# Substitutions in a nanobody against a macrolide ABC transporter ATP-binding protein

The target is a macrolide ABC transporter ATP-binding protein from Brachybacterium, or possibly one domain of it.

Target sequence: MTAASTRRERASTTSGSAPVIDLHGVRVSYGHDPALRGIDLQIAAGEQVAVMGPSGCGKSTLLHVLAGVLDADEGTRQVLGEELGALREKDRAQLRLARMGMIFQFGDLIGELTLAENLSLPLQLLGGRPARIRAEVEAMLERLGLGEVAGRRAAQVSGGQAQRAAVGRALIHQPALLLADEPTGALDTVAADTVMDALMETVTEQGTTLVVVTHDNRVAAHLDRLVSMRDGELVS

Starting nanobody, numbered sequentially along the chain: QVQLQESGGGLVQAGGSLRLSCAASGSTLDPSNTTWYRQAPGKQREWVATMAFIDTAVYASSVEGRFTLSRDNAKNTVYLQMNSLKPEDTAVYYCNLQTRKGMYWGQGTQVTVSS

Predicted complex (target, then binder):
Amino acid sequence: MTAASTRRERASTTSGSAPVIDLHGVRVSYGHDPALRGIDLQIAAGEQVAVMGPSGCGKSTLLHVLAGVLDADEGTRQVLGEELGALREKDRAQLRLARMGMIFQFGDLIGELTLAENLSLPLQLLGGRPARIRAEVEAMLERLGLGEVAGRRAAQVSGGQAQRAAVGRALIHQPALLLADEPTGALDTVAADTVMDALMETVTEQGTTLVVVTHDNRVAAHLDRLVSMRDGELVS
Amino acid sequence: QVQLQESGGGLVQAGGSLRLSCAASGSTLDPSNTTWYRQAPGKQREWVATMAFIDTAVYASSVEGRFTLSRDNAKNTVYLQMNSLKPEDTAVYYCNLQTRKGMYWGQGTQVTVSS
């Protein structure tokens, strides 16, 4: 980039067009078994992207790399303006807490806590005031249709209720990026539709960048962009 | 399959410290919650602490301020640092790993706190 042109173009690009996700040549192996075989992927702010493929194709590995939980063997991972490979573990953990939401098929909620307590966690860890946290959690639970079960332990509610609560916890702190791994894969069709409706309504309202990995075309149909994956590679 | 290896239990005097480890092996790197439970003789299993996937640690009120969870991603291990131990902390401590593919338990490690 030339000095003058570079400053103008760099400033213009930085002011609002930088991708939220920018992967180049990302590779991951478990021992000698490759899981990701050179992933190139760019996702703009506010995009809602489905990554589709058969079981075992590397979808969950891709999400772990994006979350900074799993290191890449090769390539670069710019996520939310940070090169994840260059961050210390505590800085990656803070990025996940402050800037990301995550939804998984199992193990999202702490079963011994109530739904309200589960939703409170991100705001508490970010140093929110108790009265404000209580108000925001109550409002989110009401939006999710969970007001009457807010005081129930997560282990004692239906799978659909638990998963709607997981949506709420992932979004209560208004993250810039939401990563969802088969968010409705354990649910019957009706419960899955309810969860997806709640997820998409909240994500759209907040302007959150969304990445969903799924094998289900019904889930993918909710999203703006489809990316196919096979044997650790993206297939346009 | 995922296998859990617990270690670090033993006998310690009141006021002492122990560090328990829960090391996961196998081919899974799925997001997971790691939970410690304990069971004293004649009592029901009690929740102690959970390390959630997003590095959120949550503690039962009986141990808050004394116990600390940490995670070492390179070793796929979660640690429970137990300080200021009391005789009522005496129990078998169990590690539980909840993943997308299922729930896994370790065999337990005995912690005994003498006065």

All structures and effects on binding are computed rather than measured, and they may be mistaken.

## 1. Pro31Tyr and Thr50Leu

The starting nanobody is the first reference. Its CDR1 residue Pro31 rests against target His64 and Phe104, and its CDR2 residue Thr50 against target Ile110. Should the binder carry Pro31Tyr and Thr50Leu, its affinity is predicted to fall sharply. The mutant cannot be placed reliably on the target. Both replacements are larger and may crowd the interface, but their effects cannot be separated.

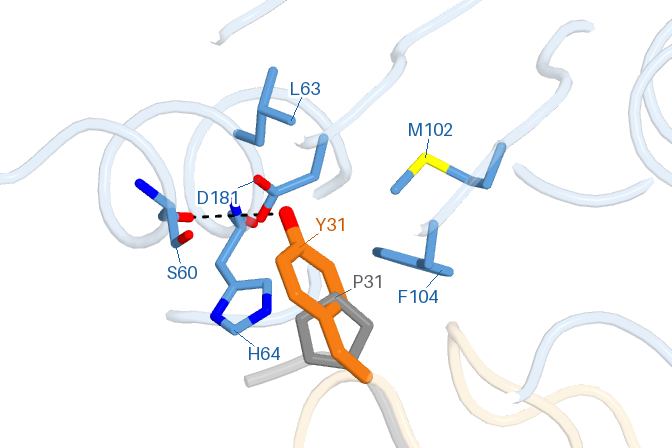
Pro31Tyr near target His64, Met102 and Phe104, with the old side chain in gray, the new one in orange and target residues in blue. Throughout, dashed lines are the polar contacts of just the one model drawn; the discussion ignores those that don't recur across predictions.

## 2. Pro31Arg and Ile54Thr

Pro31Arg alters the same proline, while Ile54Thr shortens a CDR2 side chain that lies against target Met102. Predicted binding deteriorates greatly versus the reference, and no dependable complex emerges. Placing a charge beside target Phe104 or removing nonpolar surface beside Met102 could each be costly.

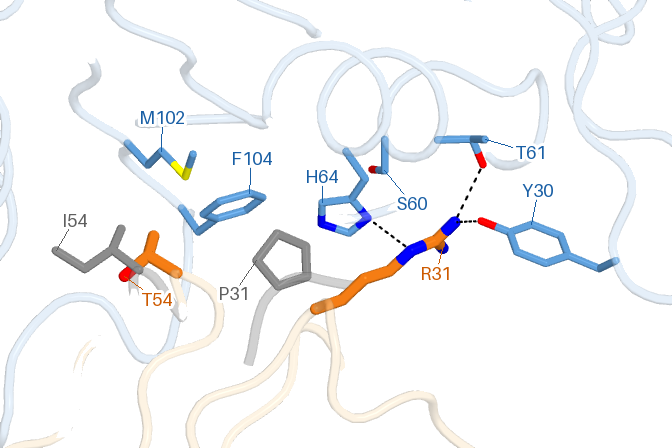
Pro31Arg and Ile54Thr with target His64, Met102 and Phe104.

## 3. Lys101Gly

Binder Lys101, in CDR3, has no persistent contact with the target. The Lys101Gly mutant is expected to associate about as readily as the reference. Glycine makes no contact either, and a hydrogen bond from binder Asn33 to the backbone of target Gly107 disappears without evident cost. The lysine seems dispensable, but the substitution is not kept.

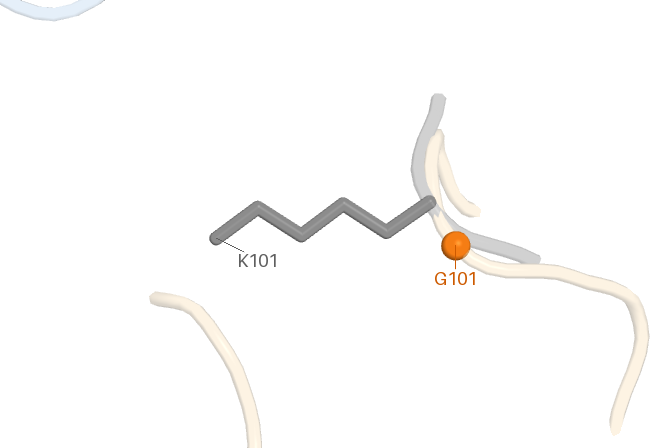
Lys101Gly, with no target residue near enough to be drawn.

## 4. Leu29Phe, Phe53Asn and Val58Trp

Binder Leu29 touches target Tyr30 and hydrogen-bonds through its backbone to His64. Binder Phe53 sits among target Val69, Met102 and Phe104, and binder Val58 meets target Ile110 and Leu121. With all three replaced, the modelled interaction is much weaker than in the reference. The mutant's position is uncertain. Loss of the aromatic ring at 53 and added bulk at 29 or 58 are all plausible causes.

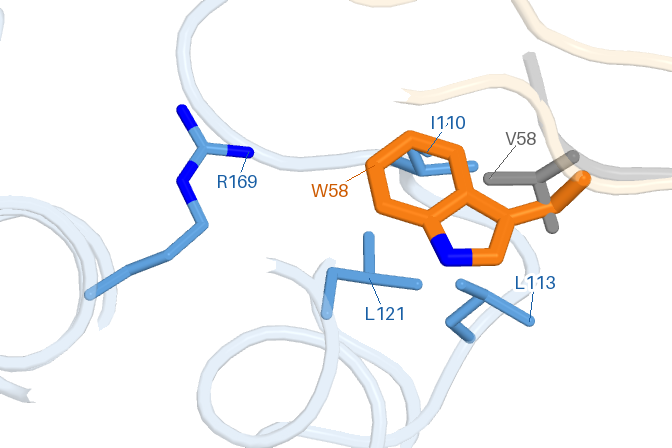
Val58Trp, overlaid on the earlier design's pose, with target Ile110, Leu113, Leu121 and Arg169.

## 5. Asp30Ser

Binder Asp30, in CDR1, only grazes target His64. Against the reference, Asp30Ser likely wins on predicted binding, and the mutant becomes the new reference.

Ser30 settles against target Val69, and the surrounding contacts shift. Binder Asn33 gains a hydrogen bond to the backbone of target Leu109, binder Phe53 exchanges target Val69 for Arg169, and binder Leu29 releases target Tyr30 and His64. A small, neutral side chain probably suits the nonpolar valine better than a carboxylate, which is costly to strip of water.

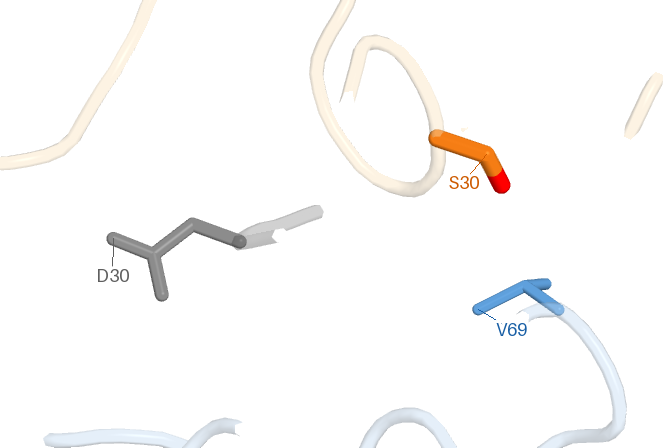
Asp30Ser beside target Val69, with the old binder overlaid on the new pose.

## 6. Asp55Gly, Thr56Ser and Thr99Asp

In CDR2, Asp55 forms a salt bridge with target Arg96 but lies near the like-charged Glu89, and Thr56 contacts target Leu121 and Leu125. In CDR3, Thr99 brushes target Phe106. The predicted effect of the three substitutions is to reduce binding, so none is retained.

Gly55 and Ser56 merely skim target Ala93 and Leu125, respectively, and Asp99 remains marginal to Phe106. Binder Trp47 gains target Ile110, while binder Phe53 trades target Arg169 for Ala67. Thinner contact with the leucines may contribute, although no single substitution can be blamed.

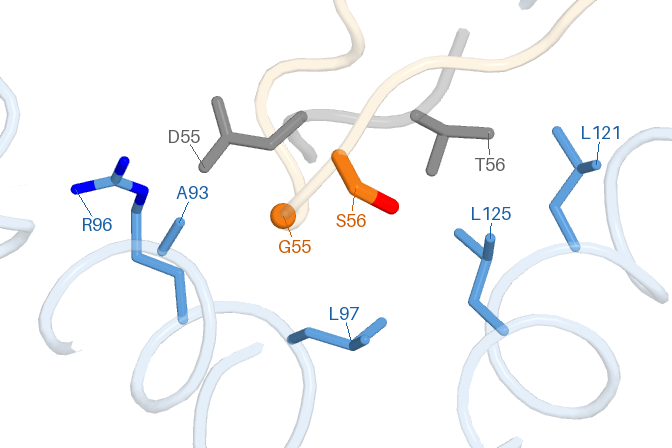
Asp55Gly and Thr56Ser with target Ala93, Arg96, Leu121 and Leu125.

## 7. Asn33Arg, Ile54Tyr and Asp55Glu

Binder Asn33 hydrogen-bonds to the target backbone at Gly107 and Leu109. Binder Ile54 lightly touches target Met102, Pro122 and Leu125, and binder Asp55 pairs with target Arg96. Should all three be lengthened in this way, affinity is expected to drop steeply. No trustworthy binding geometry is found. Arginine may be too long for a position so near the target backbone, though the other substitutions could matter as much.

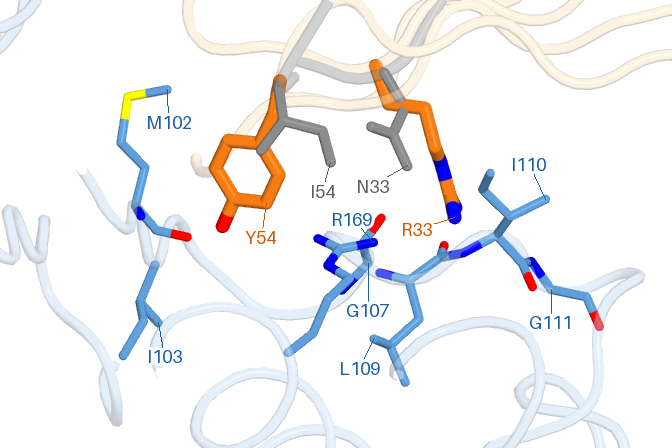
Ile54Tyr and Asn33Arg, overlaid on the earlier design's pose, with target Met102, Gly107, Leu109 and Arg169.

## 8. Thr99Gly, Lys101Gly and Met103Glu

Of these CDR3 residues, Thr99 has a faint contact with target Phe106, while Lys101 and Met103 have no lasting partner. With the three substitutions, computed binding improves over the reference, and all are carried forward.

The new residues engage the target no more than the old ones, but binder Arg100 now lies against target Ser60. The contacts explain little. The glycines may let the loop position Arg100 better, although Lys101Gly alone is neutral in mutant 3.

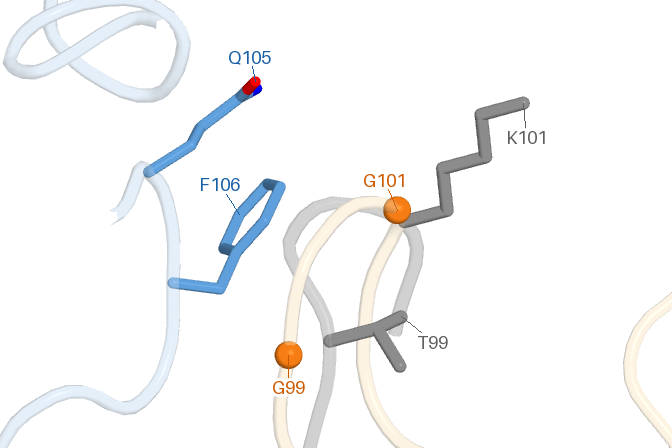
Thr99Gly and Lys101Gly near target Gln105 and Phe106.

## 9. Ala52Leu and Asp55Gly

In CDR2, Ala52 contacts target Ile110 and Asp55 holds its salt bridge to target Arg96. The double mutant is predicted to associate more readily than the reference, and replaces it.

Leu52 keeps the Ile110 contact, while Gly55 only brushes target Ala93 and Arg96. In the binder framework, Tyr37 gains contact with target Glu112, and Trp47 with Ile110 and Leu113. Binder Asn33 loses its bond to target Leu109, and binder Arg100 its close fit against Ser60. Leucine may cover the nonpolar Ile110 more fully, but it is not tested alone. The salt bridge appears expendable in this combination.

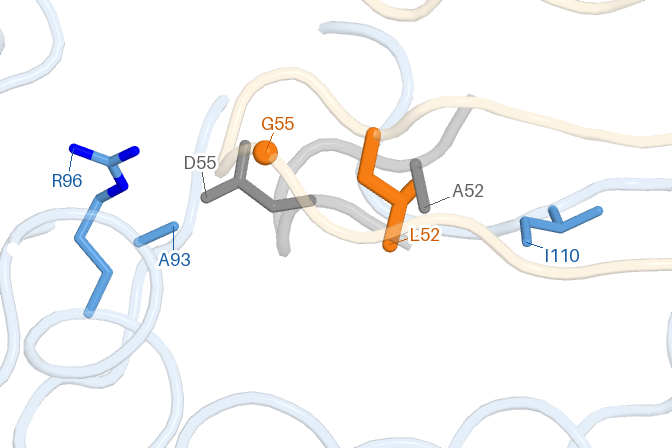
Asp55Gly and Ala52Leu with target Ala93, Arg96 and Ile110.

## 10. Pro31Tyr and Val58Leu

Binder Pro31 rests on target His64, and binder Val58 against target Ile110 and Leu121. In this mutant, the predicted interaction is far weaker than in the reference.

Tyr31 still meets His64, but Leu58 shifts from Ile110 to Leu121 and Leu125, and binder Leu52 also loses Ile110. Uncovering that residue may be the cost. However, Pro31Tyr is shared with mutant 1 and could also be responsible.

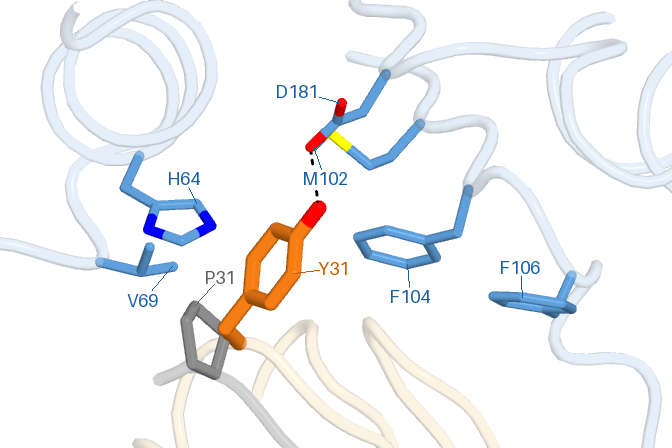
Pro31Tyr with target His64, Val69, Phe104 and Phe106.

## 11. Ile54Trp

Binder Ile54 lies against target Arg96 and Met102, and its backbone hydrogen-bonds to Arg96. Against the reference, Ile54Trp likely loses on computed affinity.

Trp54 preserves these interactions and reaches target Arg169, while binder Phe53 adds contact with target Asp108. The loss is therefore not evident from the contacts. The rigid indole may fit less comfortably than isoleucine, consistent with the poor predictions for mutants bearing threonine or tyrosine here.

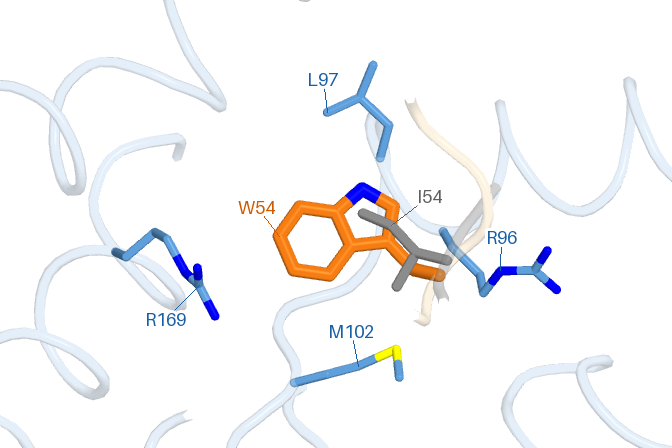
Ile54Trp among target Arg96, Leu97, Met102 and Arg169.

## 12. Thr50Val, Ile54Arg and Gly99Ile

Binder Thr50 and Gly99 make glancing contacts with target Ile110 and Phe106, respectively, while Ile54 adjoins target Arg96 and Met102. What the three substitutions do to predicted binding is reduce it severely. The complex cannot be modelled with confidence. Arg54 would bring a positive charge close to target Arg96, and Ile99 could restrict CDR3, but neither effect is isolated.

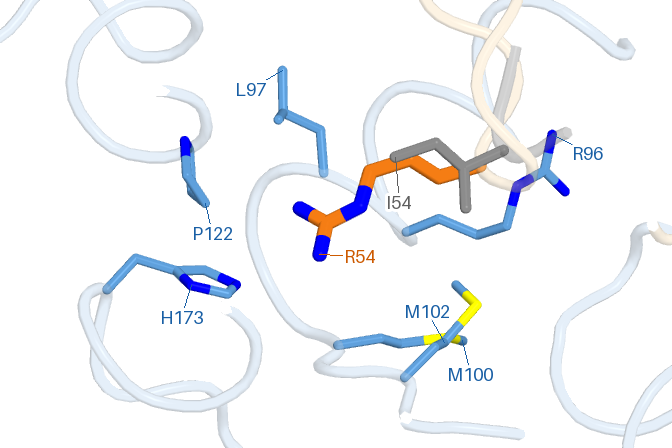
Ile54Arg with target Arg96, Leu97, Met102 and Pro122.

## 13. Pro31Asn

Binder Pro31 sits against target His64. Should the binder carry Pro31Asn, its affinity is predicted to fall. Asn31 keeps the contact and even adds a hydrogen bond to His64. Since mutants with tyrosine or arginine here also fare poorly, proline's value may lie in holding CDR1 in shape, which an extra polar contact does not replace.

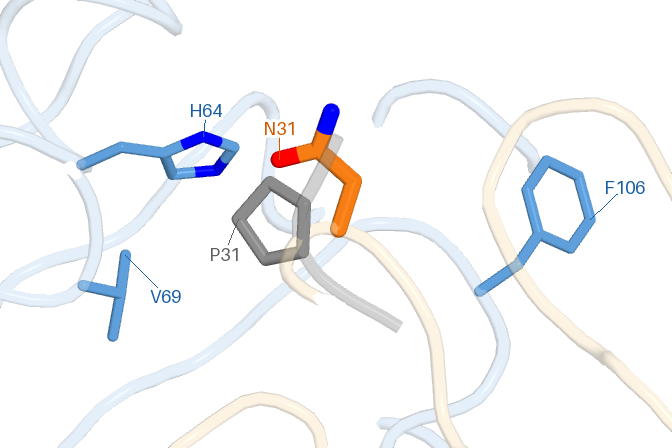
Pro31Asn with target His64, Val69 and Phe106.

## 14. Phe53Arg

Binder Phe53 occupies the nonpolar patch formed by target Val69, Met102 and Phe104. With Phe53Arg, modelled binding deteriorates versus the reference.

Arg53 retains Phe104 and forms a salt bridge with target Asp108, but leaves Val69 and Met102. Binder Arg100 also loses its salt bridge to target Asp181. The patch seems to prefer a hydrophobic ring to a polar group, in keeping with mutant 4, which carries asparagine here.

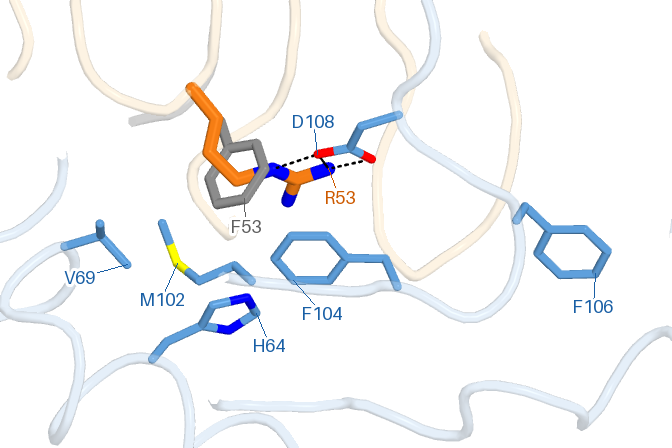
Phe53Arg with target Val69, Met102, Phe104 and Asp108.

## 15. Asn33Ser

Binder Asn33 hydrogen-bonds to the backbone of target Gly107. The Asn33Ser mutant is expected to associate more readily than the reference, and takes its place.

Ser33 bonds to target Asp108 instead. Neighboring binder Ser32 also hydrogen-bonds to Asp108 and nestles against it and Phe104, while binder Pro31 and Ile54 lose contact with target His64 and Met102, respectively. The shorter side chain probably lets CDR1 approach this loop, where hydroxyl groups make good partners for the aspartate.

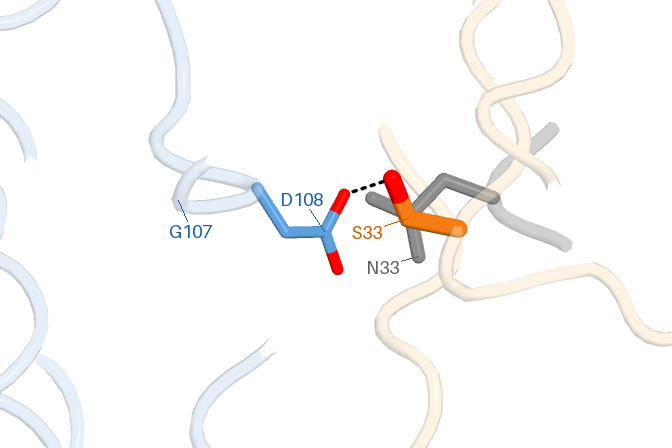
Asn33Ser beside target Gly107 and Asp108.

## 16. Thr56Lys

Binder Thr56 leans on target Leu125. In the Thr56Lys mutant, the predicted interaction is about as strong as in the reference, which stays unchanged.

Lys56 keeps Leu125, extends along target Ala93 and Leu97, and hydrogen-bonds to Gln94. The cost of ordering a long, flexible side chain may offset these additions.

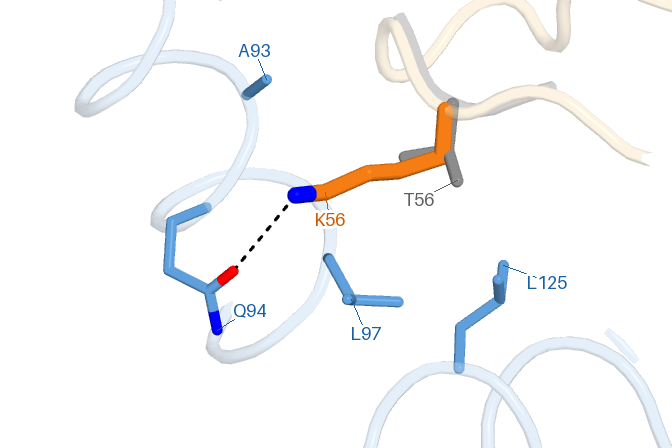
Thr56Lys with target Ala93, Gln94, Leu97 and Leu125.

## 17. Ser33Asn, Thr56Lys and Gly102Arg

Binder Ser33 hydrogen-bonds to target Asp108, Thr56 touches target Leu125, and Gly102, in CDR3, skims target Phe106. Against the reference, the triple mutant likely wins on predicted binding, and all three substitutions are kept.

The restored Asn33 now bonds to the backbone of Asp108, Lys56 repeats its contacts from mutant 16, and Arg102 finds no stable partner. Binder Thr28 and Ser30 gain contact with target Tyr30 and Val69, respectively. Because Thr56Lys alone is neutral and serine is earlier preferred at 33, the gain may come from Arg102 acting indirectly or from the combination. The contacts do not settle which.

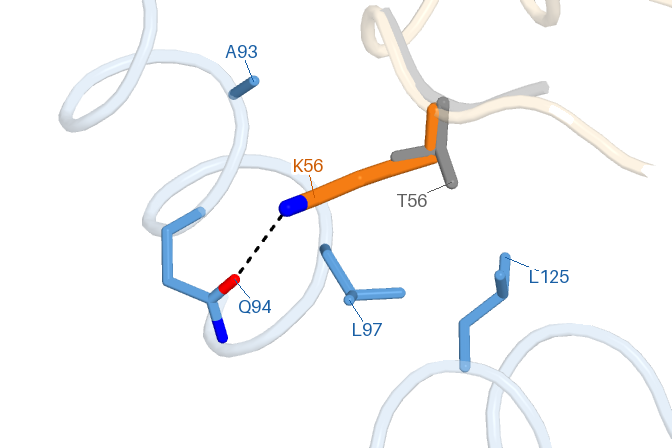
Thr56Lys alongside target Ala93, Gln94, Leu97 and Leu125.

## The resulting design and what the predictions favor

Mutant 17 is the best design overall, with a confidently modelled interface and far better predicted binding than the starting nanobody. It carries Asp30Ser, Ala52Leu, Asp55Gly, Thr56Lys, Thr99Gly, Lys101Gly, Gly102Arg and Met103Glu.

Final sequence: QVQLQESGGGLVQAGGSLRLSCAASGSTLSPSNTTWYRQAPGKQREWVATMLFIGKAVYASSVEGRFTLSRDNAKNTVYLQMNSLKPEDTAVYYCNLQGRGREYWGQGTQVTVSS

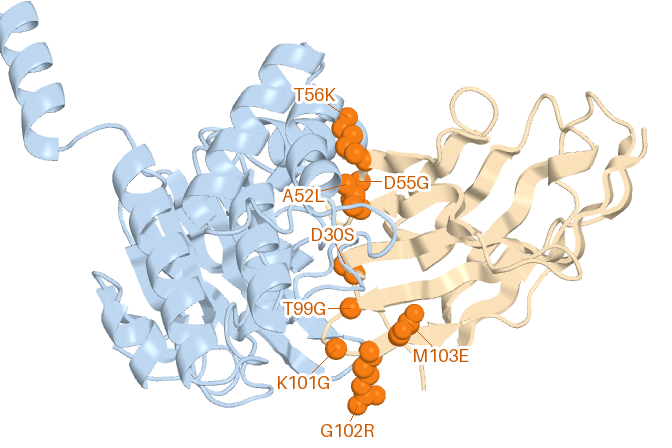
The final complex, with the target in pale blue, the binder in pale orange and side chains that differ from the start as orange spheres.

The predictions favor hydrophobic coverage of two target patches. Binder Phe53 supplies an aromatic ring to the patch formed by His64, Ala67, Val69, Met102 and Phe104. Binder Trp47, Thr50, Leu52 and Val58 surround target Ile110, with Leu113 and Leu121 alongside. Nearby, isoleucine is preferred at binder position 54, against target Arg96 and Leu97, and lysine is accommodated at 56.

In CDR1, the predictions favor a small neutral residue at 30 beside target Val69, proline at 31, and short hydrogen-bonding residues at 32 and 33 facing target Asp108. Other polar contacts join binder Tyr37 to target Glu112, binder Arg71 to target Glu89, and binder Arg100 to target Ser60 and Asp181, although none of these binder residues is varied. Glycines on either side of Arg100 are compatible with improved predicted binding.

The changes to avoid are replacement of Pro31 or Ile54, polar residues at 53 and, on evidence from combined substitutions only, larger side chains at 58 or arginine at 33. An added hydrogen bond or salt bridge does not by itself raise predicted affinity for this target, particularly when it comes at the expense of nonpolar contact or loop shape.